# A helical minibinder on the loop of an Ig-like domain

The starting design was a 77-residue minibinder that sat with its first two helices around a loop of its target, an Ig-like domain-containing protein from Boreoeutheria. All structures and outcomes here came from prediction, so effects on binding are plausible estimates rather than measurements.

Target sequence: MWLPPALLLLSLSGCVSIQGPEFVRGPERGLVTVQCRYNQGWETHNKWWCRGGIWHLCKILVQTRGSEQEKKSGRVSIRDSWRDRSFTVTMEGLRQDDADTYWCGIQKAGTDLGTQVKVIVDPVGTDSYPESSSSNRLPDHLGSSNR

Starting binder: SEHEKIRKIMKDIWRQVREIIRKKLRENPSEEAKRELRKKAKKIVKLIREKFYKKFNKKDVDYYLKEFKKKLRKLLQ

Backbone model:
Amino acid sequence: MWLPPALLLLSLSGCVSIQGPEFVRGPERGLVTVQCRYNQGWETHNKWWCRGGIWHLCKILVQTRGSEQEKKSGRVSIRDSWRDRSFTVTMEGLRQDDADTYWCGIQKAGTDLGTQVKVIVDPVGTDSYPESSSSNRLPDHLGSSNR
Amino acid sequence: SEHEKIRKIMKDIWRQVREIIRKKLRENPSEEAKRELRKKAKKIVKLIREKFYKKFNKKDVDYYLKEFKKKLRKLLQ
């Protein structure tokens, strides 16, 4: 078993404090998961998921409260894992109008940490299975059309 | 200063908005696309006002928002 290179790169690239997929995709009525990883030291800080491509204007949809307790608002949930130094966002019951640019982030003194994630929603009837920079495989197979 | 904070944040927002609009116009330069972008631009201005009024002096925000709206109009002509 070899050490993953990503862990070593996180140690060496001090200018990147939070990492996530560039995009995730899932079918209508399905789900996506987004895993965002962070460096040591941010474990007890609040983690958040924010909708809108403009950083200063995005809307926080869910936010942790300094614990590993899952927080859910509507179809969106967030849970932190201090051991893995990552938090996971799940968006379920996907609709076409969920397609947007989002941010996963960490609250801190001064400017928050964050990275952009594009969410893509496939219409029913496409043969495109989920592609992402992370493992965002839907457990159910095909979604249904929302037209 | 408060003015400097507003100016820096507004400059960063403008950079992001301009790039989004330019990209969409390269993909679809039609008048229909411009109309939709103007609608979205109005929503962006409203959102800036709502968020900034809670944090900053309204007259100061309006001062910087006036120039931001002017730049939007020029870009979407």

The target loop ran through Gly53, Ile54, Trp55, His56, Leu57 and Cys58. On binder helix 1, Ile9 and Asp12 met His56, Gln16 and Val17 met Ile54, and Ile13 lay against both of these and Leu57. On helix 2, Ile44 touched Ile54, while Leu47, Ile48 and Lys51 gathered around Leu57. Binder Gln16 and Lys51 also hydrogen-bonded to the loop's backbone. Every substitution below was made in the binder.

## The two helices around the loop

The first mutant changed glutamine 16 to glutamate, isoleucine 44 to leucine and isoleucine 48 to leucine, and ranked far lower than the start. The prediction could not place it reliably. Gln16 had hydrogen-bonded to the backbone of target Trp55, and glutamate lacks its amide donor. The leucines also reshaped side chains that had touched target Ile54 and Leu57, so any of the three could have mattered.

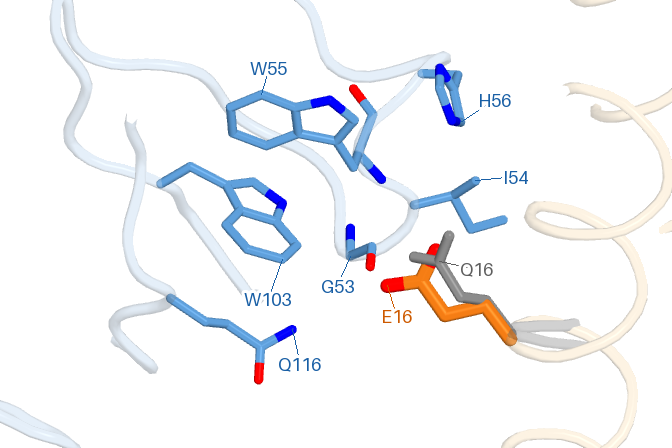
Glutamine 16 to glutamate, laid onto the earlier pose near target Ile54, Trp55 and His56, with the old side chain gray, the new one orange and target residues blue. Each close-up shows one of several predicted models, with close polar atoms joined by dashes; some don't hold up in repeat predictions, and the text doesn't count them.

Glutamine 16 to methionine with isoleucine 48 to phenylalanine also ranked far worse, leaving the pose uncertain. Methionine could not replace the hydrogen bond to target Trp55, and an aromatic ring may have crowded target Leu57.

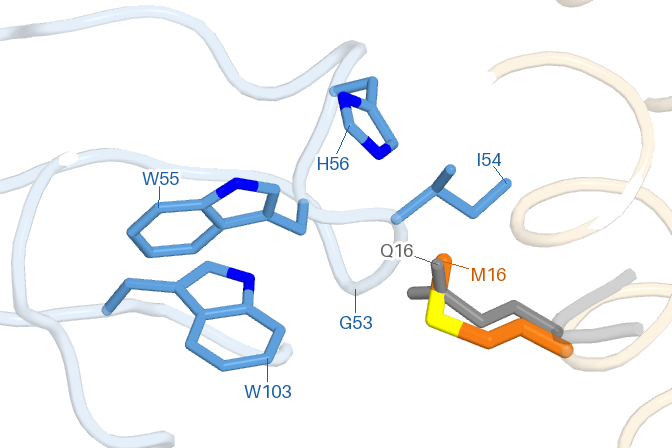
Glutamine 16 to methionine, laid onto the earlier pose near target Ile54 and Trp55.

A mutant combining isoleucine 44 to glutamate, leucine 47 to isoleucine and lysine 51 to arginine was far inferior by the score. No dependable pose emerged. Putting a carboxylate where Ile44 had rested on hydrophobic target Ile54 was a plausible cause, though the two milder changes beside target Leu57 came with it.

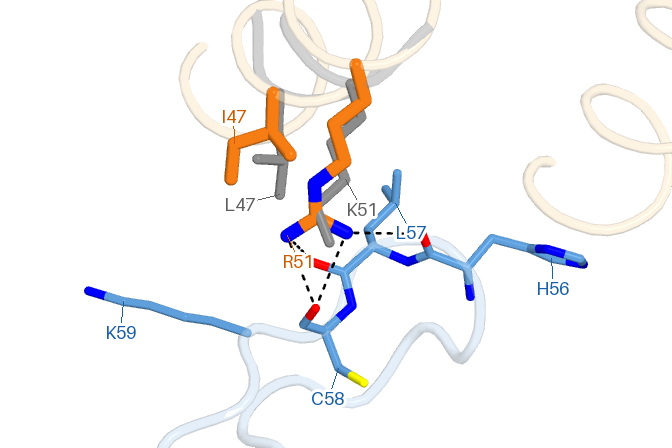
Lysine 51 to arginine and leucine 47 to isoleucine, with target His56, Leu57, Cys58 and Lys59.

Pairing isoleucine 9 to phenylalanine with glutamine 16 to methionine gave a far lower rank and no settled placement. Ile9 had leaned on target His56. Every mutant lacking Gln16 had now fared badly, which suggested that its amide mattered, although it was never replaced alone.

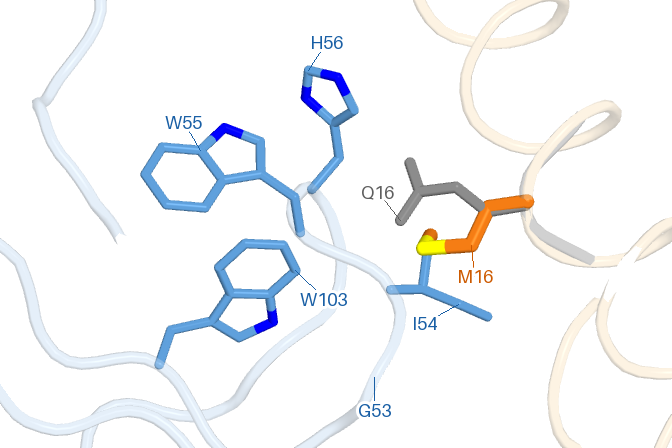
Glutamine 16 to methionine, overlaid on the earlier pose beside target Gly53, Ile54 and Trp55.

With isoleucine 9 to tyrosine and leucine 47 to valine, the design ranked far worse and its position was unclear. Tyrosine may have been too bulky beside target His56, or valine too short to reach target Leu57.

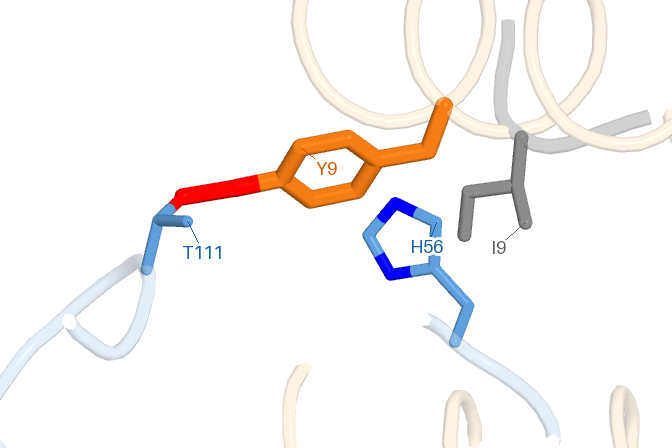
Isoleucine 9 to tyrosine, with target His56 and Thr111.

Isoleucine 20 to methionine plus leucine 47 to tyrosine was likewise far inferior by the score, without a trustworthy pose. Ile20 had only grazed target Ile54, whereas Leu47 had lain against Leu57, making the large ring at 47 the more natural suspect.

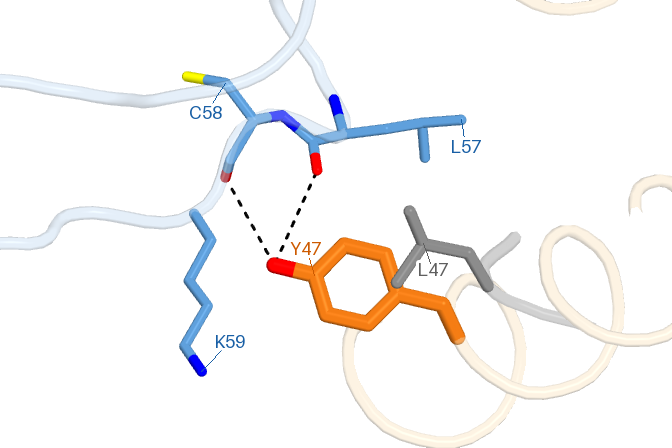
Leucine 47 to tyrosine, with target Leu57, Cys58 and Lys59.

## The His56 side and the outer surface

The mutant with lysine 5 to arginine and aspartate 12 to lysine ranked lower than the start. Position 5 stayed clear of the target. Lys12 still touched target His56 but lost the hydrogen bond Asp12 had made, perhaps because lysine cannot accept one. On helix 2, Leu47 lost its contact with target Leu57, and Lys51 its bond to that residue's backbone.

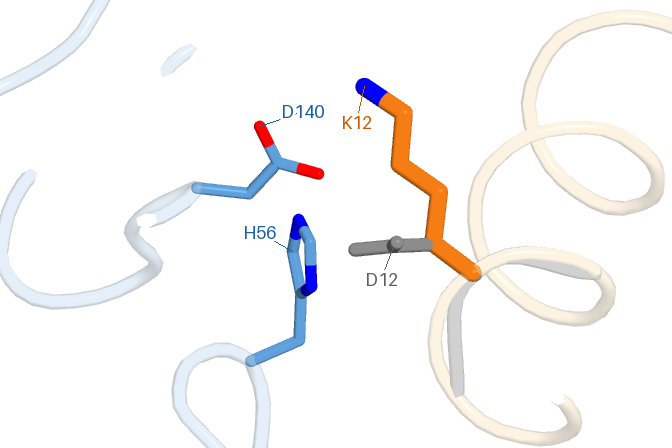
Aspartate 12 to lysine, with the old binder laid onto the new pose, near target His56 and Asp140.

Arginine 22 to lysine, valine 45 to isoleucine and tyrosine 64 to aspartate left the ranking about level. None of these positions touched the target consistently before or after, and the start remained the best design so far.

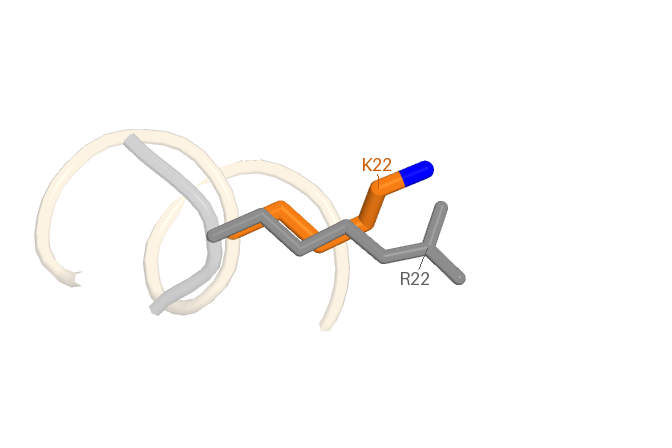
Arginine 22 to lysine, with no target residue close enough to draw.

## The polar contacts and the hydrophobic patch

Aspartate 12 to glutamine together with lysine 51 to arginine ranked higher, and became the best design so far. Gln12 kept a hydrogen bond to target His56, though it no longer packed against it. Arg51, like lysine, lay on target Leu57 and bonded to the backbones of Leu57 and Cys58; its guanidinium group is well suited to backbone carbonyls. The pose shifted, and binder Gln16 gained a bond to the backbone of target Gly53. Neither substitution could be credited alone.

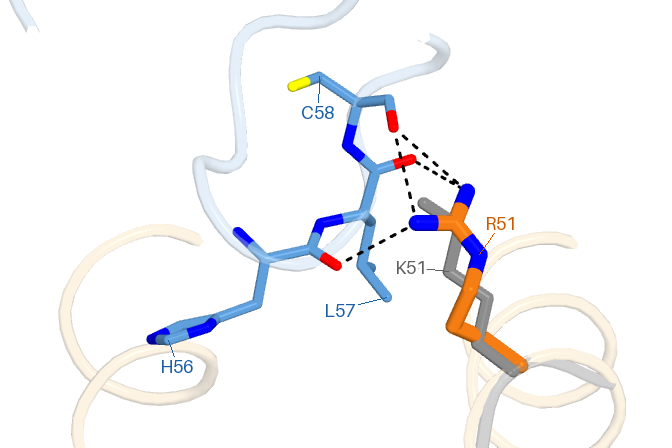
Lysine 51 to arginine, with target His56, Leu57 and Cys58.

Built on that design, isoleucine 44 to glycine with arginine 51 to asparagine ranked far worse and could not be positioned with confidence. Glycine removed the side chain touching target Ile54 and tends to destabilize helices. Asparagine was probably too short to reach the loop's backbone.

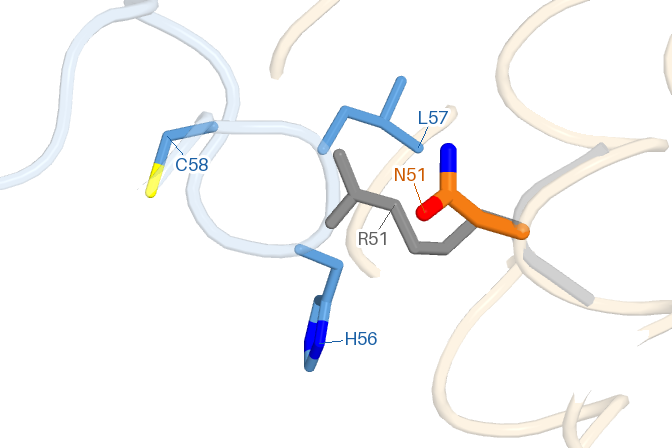
Arginine 51 to asparagine, laid onto the earlier pose near target His56, Leu57 and Cys58.

Glutamine 12 to threonine, isoleucine 48 to tryptophan and arginine 51 to threonine made a mutant far inferior by the score. Its placement was unresolved. The short threonines may have missed target His56 and the loop's backbone, while tryptophan added considerable bulk at target Leu57.

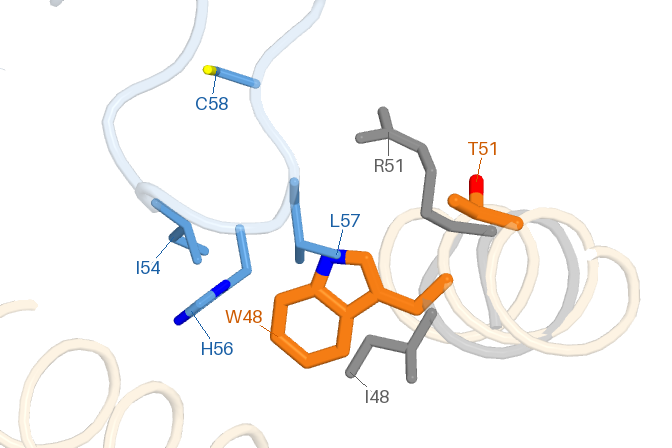
Arginine 51 to threonine and isoleucine 48 to tryptophan, laid onto the earlier pose near target Ile54, His56, Leu57 and Cys58.

A far lower rank followed isoleucine 9 to valine and isoleucine 13 to glycine, again with no reliable pose. Valine only trimmed the side chain at target His56, but glycine removed one that had spanned Ile54, His56 and Leu57, probably hollowing out the center of the interface.

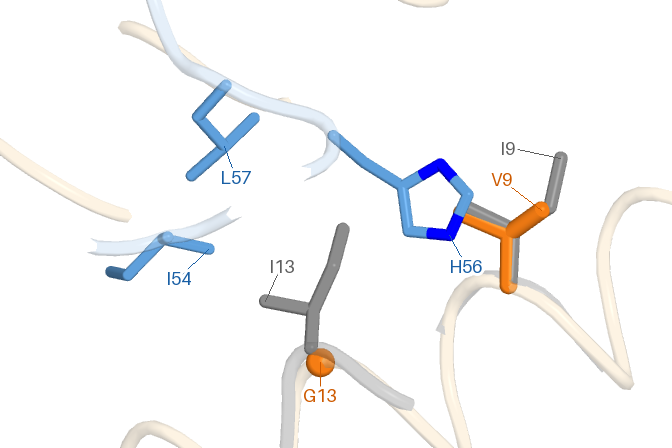
Isoleucine 13 to glycine and isoleucine 9 to valine, laid onto the earlier pose near target Ile54, His56 and Leu57.

The mutant carrying isoleucine 13 to leucine, leucine 47 to tyrosine and arginine 51 to tyrosine ranked far worse too. The prediction left its position in doubt. All three original residues had touched target Leu57, where two rings may not have fitted, and tyrosine was unlikely to reproduce arginine's backbone bonds.

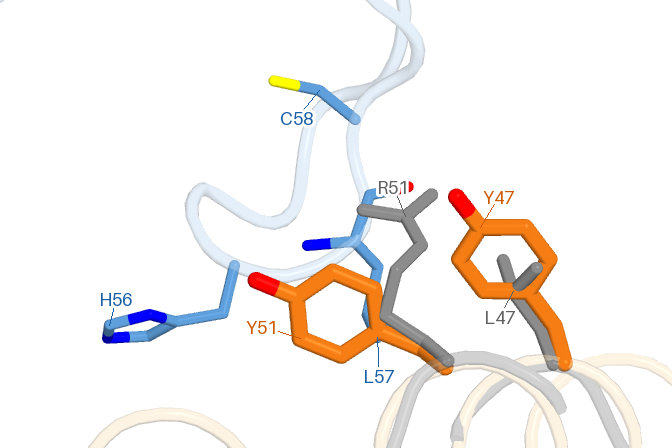
Arginine 51 to tyrosine and leucine 47 to tyrosine, laid onto the earlier pose near target His56, Leu57 and Cys58.

## The rim of the interface and the outer face of helix 1

Histidine 3 to asparagine with valine 17 to alanine was superior by the score and became the best design so far. Position 3 had no lasting target contact. Ala17 only brushed target Ile54, where valine had packed, and as the pose shifted binder Gln16 lost its bond to target Gly53. These contacts did not explain the gain, though alanine favors helices and may have let the loop settle differently.

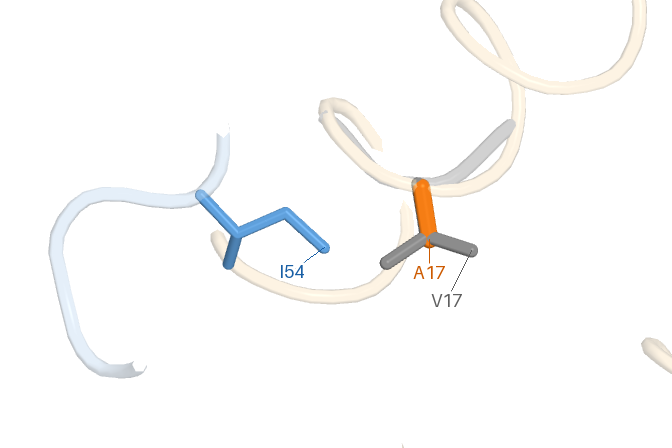
Valine 17 to alanine, with the old binder laid onto the new pose, beside target Ile54.

Adding isoleucine 9 to methionine, lysine 11 to glutamate and leucine 47 to lysine ranked better again, and all three were carried forward. Met9 still rested on target His56, Lys47 still rested on target Leu57, and position 11 stayed out of contact. With the partners unchanged, the reason was unclear. Flexible, unbranched chains may have fitted more easily, with lysine packing through its hydrocarbon stem.

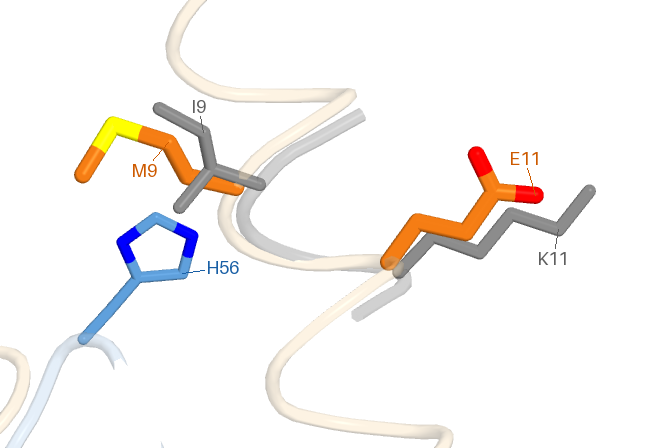
Isoleucine 9 to methionine and lysine 11 to glutamate, with target His56.

Asparagine 3 to histidine and glutamate 11 to lysine ranked about the same, so the best design so far was retained. Neither position engaged the target in either form. Because this mutant restored both original residues, it suggested that the preceding gains came from Ala17 and from Met9, Lys47 or both.

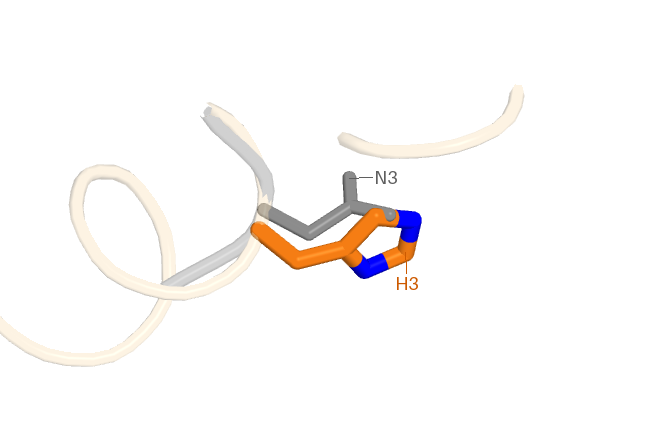
Asparagine 3 to histidine, with no target residue near enough to draw.

## What this target wants

The best design overall ranked far higher than the start and had a confidently predicted interface. It carried Asn3, Met9, Glu11, Gln12, Ala17, Lys47 and Arg51.

Final binder: SENEKIRKMMEQIWRQAREIIRKKLRENPSEEAKRELRKKAKKIVKKIRERFYKKFNKKDVDYYLKEFKKKLRKLLQ

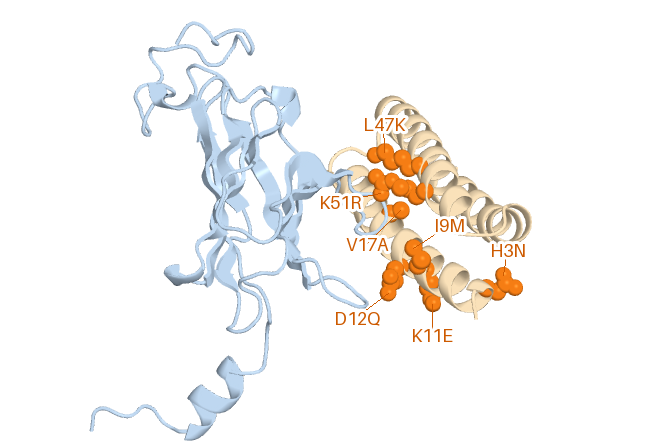
The final complex, with the target pale blue, the binder pale orange and side chains that differ from the start as orange spheres.

The predictions favored a hydrophobic cradle for target Ile54 and Leu57, with binder Ile13 at its center, Ile44 and Ile48 alongside, and Ile20 against target Gly53. Around it they favored long polar side chains: Gln12 bonding to target His56, Gln16 to the backbone of Trp55, and Arg51 to the backbones of His56, Leu57 and Cys58. At the rim, they favored a small residue at binder position 17 and accommodated flexible chains at 9 and 47.

They disfavored mutants with aromatic rings at binder positions 9, 47, 48 or 51, glycine at 13 or 44, glutamate at 44, lysine at 12, short side chains at 51, or no glutamine at 16. Because these substitutions always came in combination, each is a caution rather than an isolated effect.